Client: The target is a type II toxin-antitoxin system VapC family toxin: MRLAADTNVLIRAAVGDDPEQARLAATVLREAELIAVPLPVLCEFVWVLRRAYRMSTDDVALALDRLLSAPIVTYDEQAAEHGLAVLRRGGDFADGVIAYSGRQLGATEFVTFDHQAARLATESGLRARLLDSPSG

The starting minibinder is: NPVGALKARLVDRYAAILKRDSNELLANGVTNREIEAAFDPISDKFMAILHAAVASDLPDAEKMRRLRGAFETATREANDARLELLRLHS

Predicted structure:
């Protein structure tokens, strides 16, 4: 079977707080020939672990590494690496993914109101433009 | 395991509320930094109560009562934080 996993399946496998659902998720992931993890799912996975589960960035990065290292898992490696670089510097994983993926769609820079997002995208080698209010 | 199943369901519902509220606040000019400062302590307290209840020696019914109580408190505090941030940016 060649599957696309949704976020909740991946969360159950990574966190294991519902043992029955964790077992079902692990069985599906073991029996699949290919598991596709689309970028929206990767971004949501990181967001839920960070913001709802309050996992540290190191623990989230480890969970990502375990997920993405499985031989049957396929994902956009370049986008994930940019997201991870931003995450490790204390930023939002999704901003790194957006900045990289936008460039692949033909964008020349990432535009944001968020000072940290602009700085971290630039530090990861992407062009960023901060939209800032003169008074703020 | 009914306690683990309840915990997972309540965290899923809480995550959905956080995501919805964060998107609304961003749309109203609240920064990610402000959102995190307001909600992260609420989320930390919520998860701490859940972890303590699950790890305890209490009967399952009492564990589940504590999980539901923690969720009710967290959602109330999150709603209060959301309204205050909207007020400050109005």
């Amino acid at each position: 079977m060649r599957l696309a996993a949704d976020t909740n399946v991946l969360i159950r496998a990574a966190v294991g707080d519902d043992p029955e659902q964790a077992r079902l998720a692990a069985t599906v992931l073991r029996e699949a020939e290919l598991i596709a993890v689309p970028l929206p799912v990767l971004c949501e996975f990181v967001w839920v672990l960070r913001r709802a589960y309050r996992m540290s960035t190191d623990d989230v990065a480890l969970a990502l590494d375990r997920l993405l290292s499985a031989p049957i898992v396929t994902y956009d490696e370049q986008a994930a690496e940019h997201g991870l670089a931003v995450l490790r510097r204390g930023g939002d994983f999704a901003d790194g993914v957006i900045a990289y993926s936008g460039r692949q769609l033909g964008a020349t820079e990432f535009v944001t109101f968020d000072h940290q997002a602009a700085r971290l995208a630039t530090e990861s080698g992407l062009r960023a433009r901060l939209l800032d209010s003169p008074s703020g | 395991n009914p306690v683990g199943a309840l915990k997972a369901r309540l965290v899923d519902r809480y995550a959905a509320i956080l995501k919805r509220d964060s998107n609304e606040l961003l749309a109203n000019g609240v920064t990610n930094r402000e959102i995190e400062a307001a909600f992260d302590p609420i989320s930390d307290k919520f998860m701490a109560i859940l972890h303590a209840a699950v790890a305890s020696d209490l009967p399952d019914a009492e564990k589940m009562r504590r999980l539901r109580g923690a969720f009710e408190t967290a959602t109330r505090e999150a709603n209060d934080a959301r309204l205050e941030l909207l007020r400050l940016h109005s």

Consultant: All structures and binding effects discussed here are computed predictions rather than laboratory measurements.

Client: Suppose Gly4Asn and Asp44Leu go into the binder. What happens to binding?

Consultant: It likely weakens sharply. Position 4, on the binder's first helix, only grazes the target either way. On the second helix, Leu44 still rests against target Arg54 but cannot keep aspartate's salt bridge, and binder Lys7 loses contact with target Asp17. The missing bridge is a plausible cause, though the swaps aren't separated.

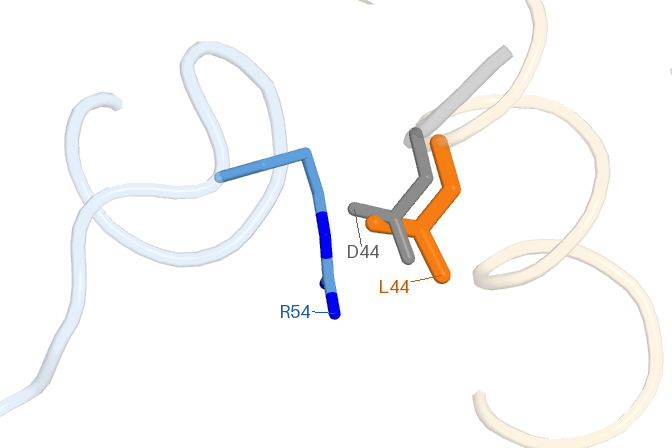
Asp44Leu beside target Arg54, with the old side chain gray, the new one orange and target residues blue. Each close-up shows one of several predicted models, with close polar atoms joined by dashes; some don't hold up in repeat predictions, and the text doesn't count them.

Client: Rank Ile49Val against the parent sequence, our best so far. Which binds more strongly?

Consultant: Neither; they look equivalent in the predictions. Neither side chain at this second-helix position makes lasting contact with the target, so losing a methyl group probably matters little. Ile49 stays.

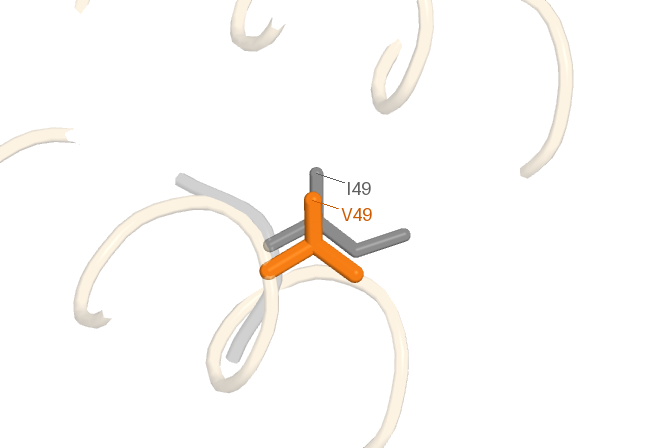
Ile49Val, with no target residue near enough to draw.

Client: Is binding worse or better with Ser22Leu?

Consultant: It is predicted to be about unchanged. Ser22, on the first helix, brushes target Trp47 and Arg51. Leucine only skims Trp47, so its extra hydrophobic surface apparently goes unused.

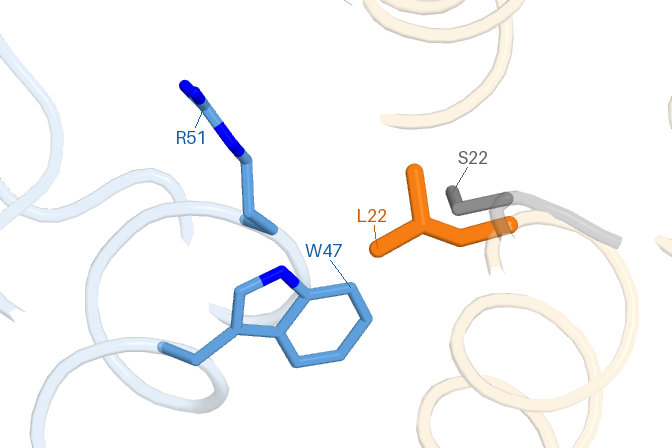
Ser22Leu near target Trp47 and Arg51.

Client: Are Ser22Glu and Phe46Met together likely to strengthen binding?

Consultant: Yes, likely, and both enter the parent sequence. Glu22 replaces serine's glancing contacts with a hydrogen bond to target Trp47 and a salt bridge to Arg51. Binder Met47 gains contact with target Arg54, while binder Ala15 loses its packing against target Val48. Position 46, on the second helix, has no lasting contact before or after. Glutamate suits its positive neighbor, but neither swap can take sole credit.

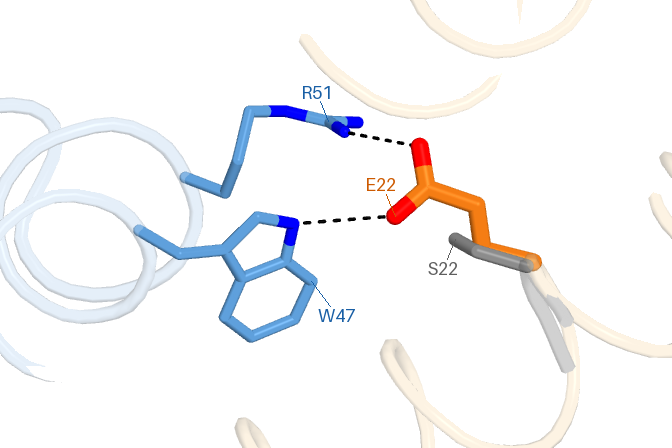
Ser22Glu with target Trp47 and Arg51.

Client: How should Asn32Lys rank against that parent sequence?

Consultant: Above it in predicted binding, so it is kept. Asn32, on the second helix, hydrogen-bonds to target Asp114. The longer, positive lysine forms salt bridges with target Asp92, Asp95 and Asp114, and matching this acidic cluster probably explains the gain.

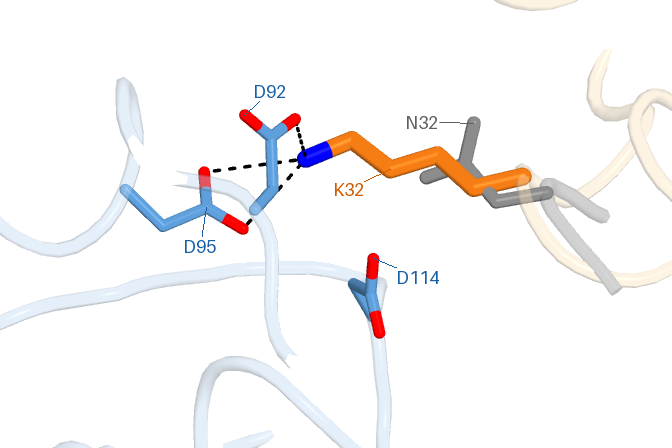
Asn32Lys with target Asp92, Asp95 and Asp114.

Client: Suppose Lys32His comes next. What happens?

Consultant: Binding probably becomes much weaker. The salt bridges disappear, leaving only a faint contact with target Asp114. Histidine is shorter and mostly uncharged at neutral pH, so it seems to lack both the reach and the charge.

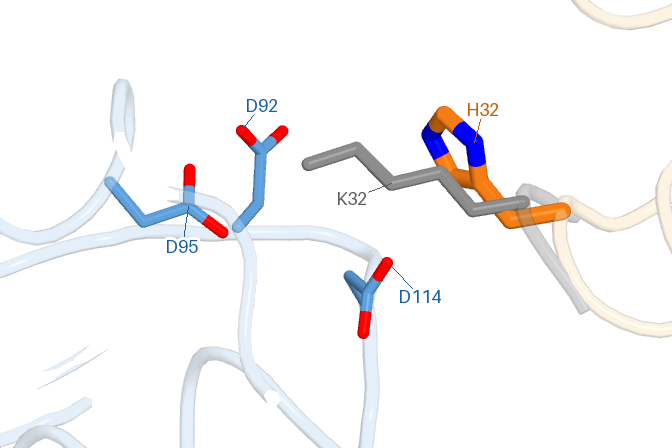
Lys32His with target Asp92, Asp95 and Asp114.

Client: Which binds more strongly, Asp12Gly or the parent sequence?

Consultant: They are predicted to be about equal. Glycine removes this first-helix position's salt bridge to target Arg12, and binder Lys7 loses its bridge to target Asp17. The contacts don't explain why that is tolerated. Asp12 stays.

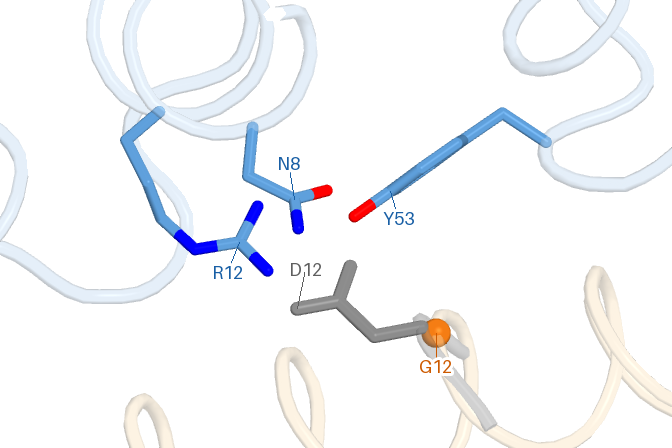
Asp12Gly near target Asn8, Arg12 and Tyr53.

Client: Is binding worse or better with Lys32Arg plus Asp44Gln?

Consultant: Worse, by prediction. Arg32 keeps lysine's bridges to the acidic cluster, and binder Leu18 gains contact with target Arg51. Neutral Gln44, however, gives up the salt bridge to target Arg54 and hardly reaches it. As in the first round, that suggests the negative charge matters, although arginine could share the blame.

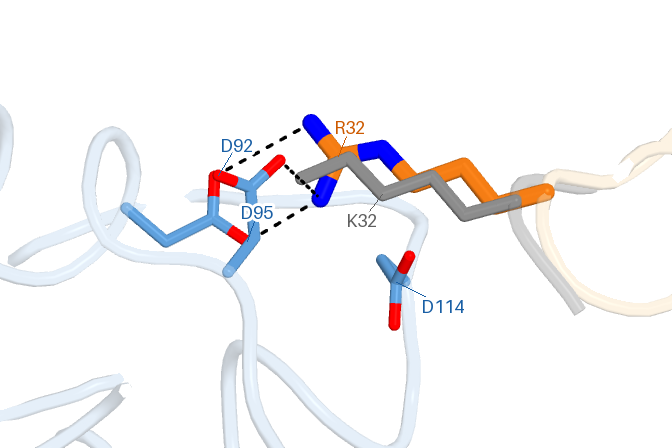
Lys32Arg with target Asp92, Asp95 and Asp114.

Client: Is Lys7His with Leu18Trp likely to strengthen binding?

Consultant: No, this first-helix pair probably weakens it. His7 stays against target Asp17, trading a salt bridge for a hydrogen bond. Trp18 keeps leucine's contact with target Trp47 and adds Arg51. Nearby, binder Lys19 loses Trp47, binder Glu36 replaces Glu22 in bridging to Arg51, and binder Val11 meets target Ala52. The bulky ring may disturb its neighbors, but this round alone can't separate the swaps.

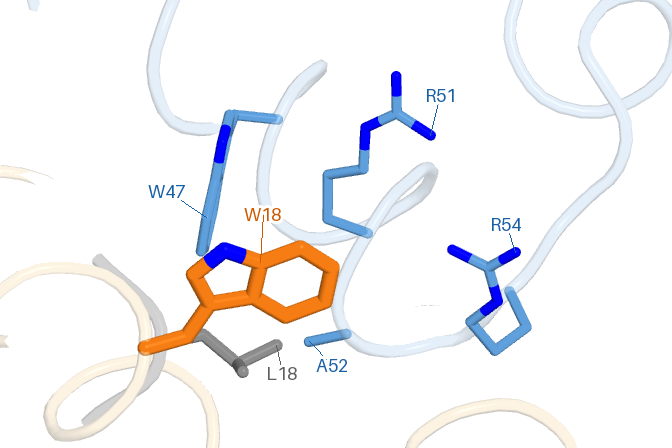
Leu18Trp with target Trp47, Arg51, Ala52 and Arg54.

Client: Where should Val11Glu rank?

Consultant: Below the parent sequence in modelled binding. Val11, on the first helix, lies against target Tyr53. Glutamate keeps that contact and adds a hydrogen bond, but brings its negative charge close to target Asp17. Repulsion probably outweighs the new bond.

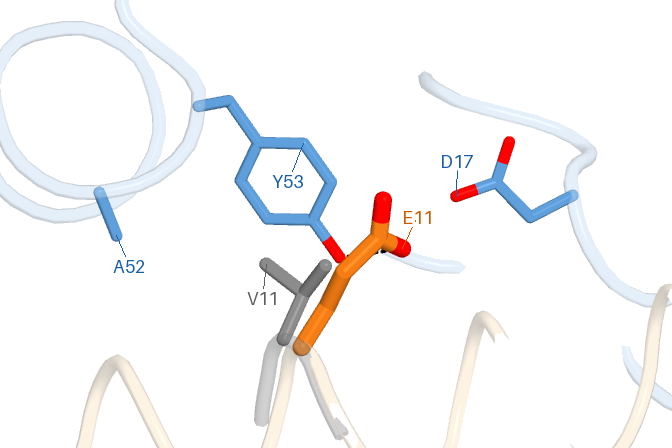
Val11Glu with target Asp17, Ala52 and Tyr53.

Client: Suppose the binder carries Ala15Thr. What happens to binding?

Consultant: Probably little change at all. Ala15, on the first helix, lightly touches target Trp47, Val48 and Ala52. The larger threonine fits more closely against Val48 and Ala52, but the added contact brings no predicted benefit, so alanine stays.

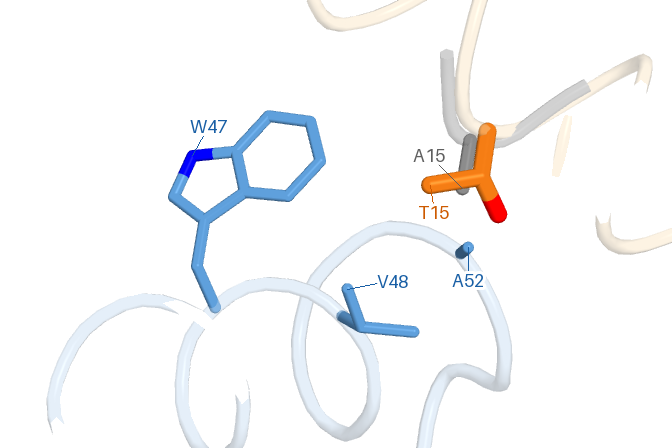
Ala15Thr with target Trp47, Val48 and Ala52.

Client: Rank Glu22Thr against the parent sequence. Which is stronger?

Consultant: Neither, according to the predictions. Threonine loses the salt bridge to target Arg51 and only grazes Trp47, but binder Glu36 now pairs with Arg51 and may compensate. Glu22 stays, though it appears replaceable.

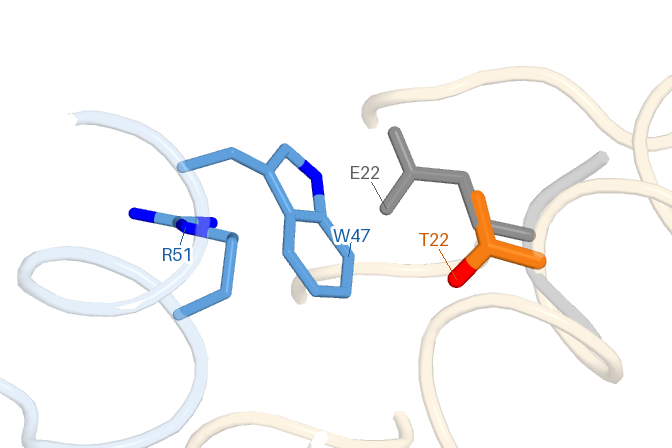
Glu22Thr near target Trp47 and Arg51.

Client: Is binding worse or better with Ala8His and Ile35Trp?

Consultant: It is expected to be worse. Both original residues make only marginal contact. His8, on the first helix, hydrogen-bonds to target Arg12 and Tyr53 and presses against Arg12 and Val15. Trp35, on the second, lies against target Trp47 and Arg51, and Arg51's salt bridge again passes from binder Glu22 to Glu36. These richer contacts don't explain the decline.

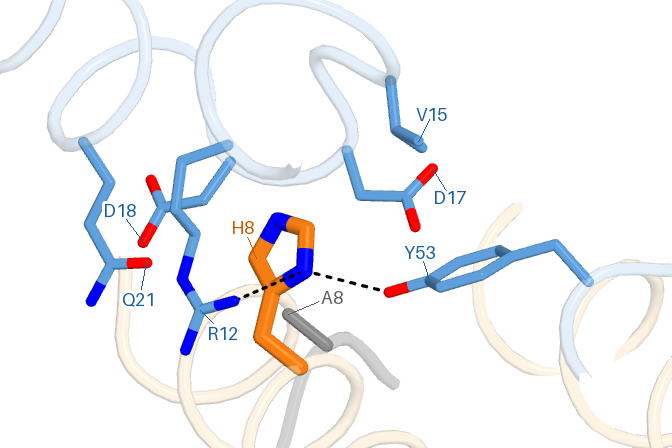
Ala8His with target Arg12, Val15, Asp17, Asp18, Gln21 and Tyr53.

Client: Are Leu18Phe and Asp40Met likely to strengthen binding?

Consultant: No, they probably weaken it greatly. Asp40, on the second helix, forms salt bridges with target Arg51 and Arg54. Methionine touches both but offers no countercharge. Phe18 adds Arg51 to its contact with target Trp47, and binder Lys32 loses its bridge to target Asp114. The lost charge pairs are a reasonable suspect, though the larger ring may contribute.

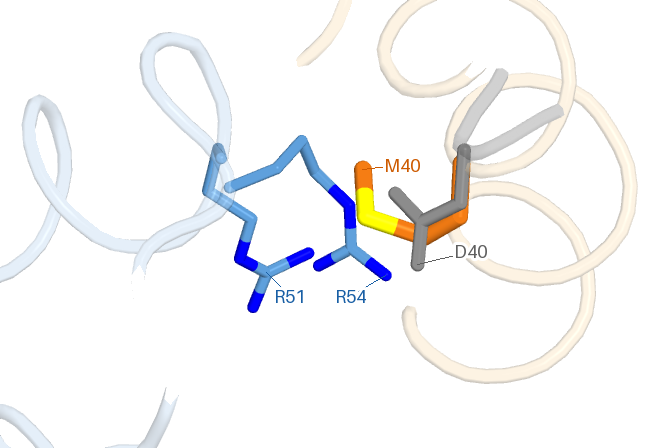
Asp40Met with target Arg51 and Arg54.

Client: How should Lys7His alone rank against the parent sequence?

Consultant: Above it in predicted binding, and it is carried forward. Histidine again stays against target Asp17, with a hydrogen bond replacing the salt bridge, while binder Ala8 settles against target Arg12. The compact ring may simply fit better. This also points to Leu18Trp as the harmful half of the earlier pair.

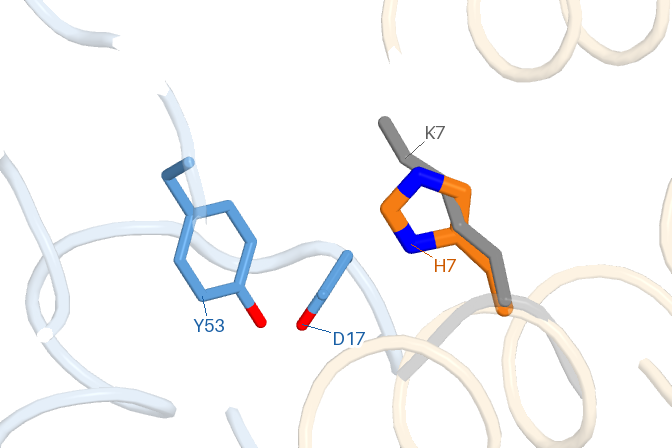
Lys7His with target Asp17 and Tyr53.

Client: Suppose His7Arg follows. What happens to binding?

Consultant: It probably weakens, so histidine stays. Arginine restores a salt bridge to target Asp17 but loses histidine's packing there, and binder Ala8 loses its contact with target Arg12. With both lysine and arginine trailing histidine, fit seems to matter more here than positive charge.

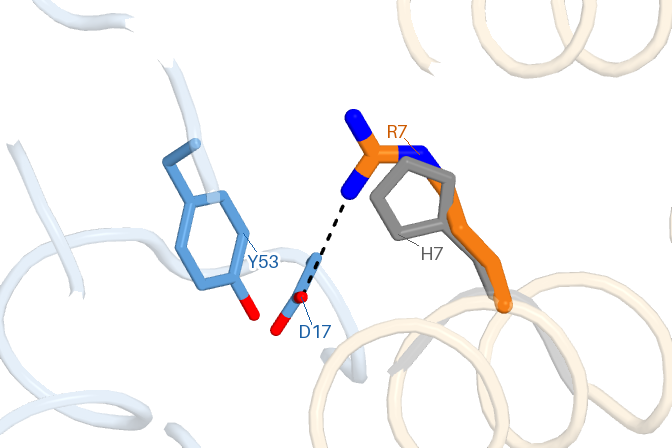
His7Arg with target Asp17 and Tyr53.

Client: Which design is best overall?

Consultant: The one carrying Lys7His, Ser22Glu, Asn32Lys and Phe46Met. It is predicted to bind far better than the start, with a confidently modelled interface. Its sequence is: NPVGALHARLVDRYAAILKRDENELLANGVTKREIEAAFDPISDKMMAILHAAVASDLPDAEKMRRLRGAFETATREANDARLELLRLHS

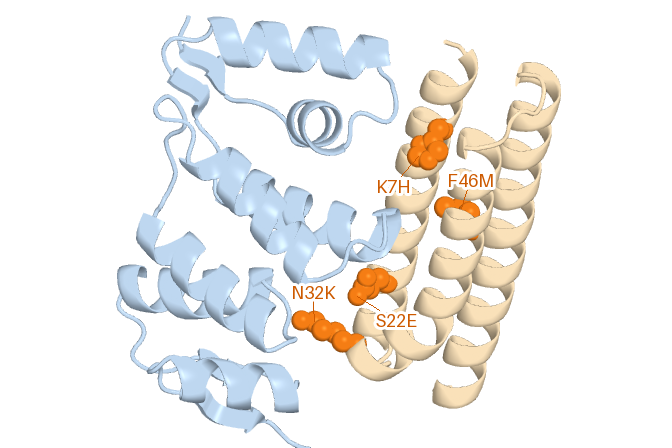
The final complex, with the target pale blue, the binder pale orange and side chains that differ from the start as orange spheres.

Client: What does this target want from a binder?

Consultant: The predictions favor complementary charges along the binder's second helix: a long, positive lysine at 32 for target Asp92, Asp95 and Asp114, aspartate at 40 for target Arg51 and Arg54, and aspartate at 44 for Arg54. The case for those binder aspartates rests on paired swaps. Binder Met47 adds packing against target Tyr53 and Arg54.

On the first helix, they favor histidine at 7 against target Asp17, valine at 11 against target Tyr53, and leucine at 18 against target Trp47 and Arg51. Binder Asp12 and Glu22 form salt bridges, yet each tolerates a neutral replacement.

The predictions argue against histidine at 32, a negative charge at 11, tryptophan at 18 and, less certainly, neutral residues at 40 or 44. They also discourage enlarging 8 and 35 together, since extra contact alone does not ensure better predicted binding.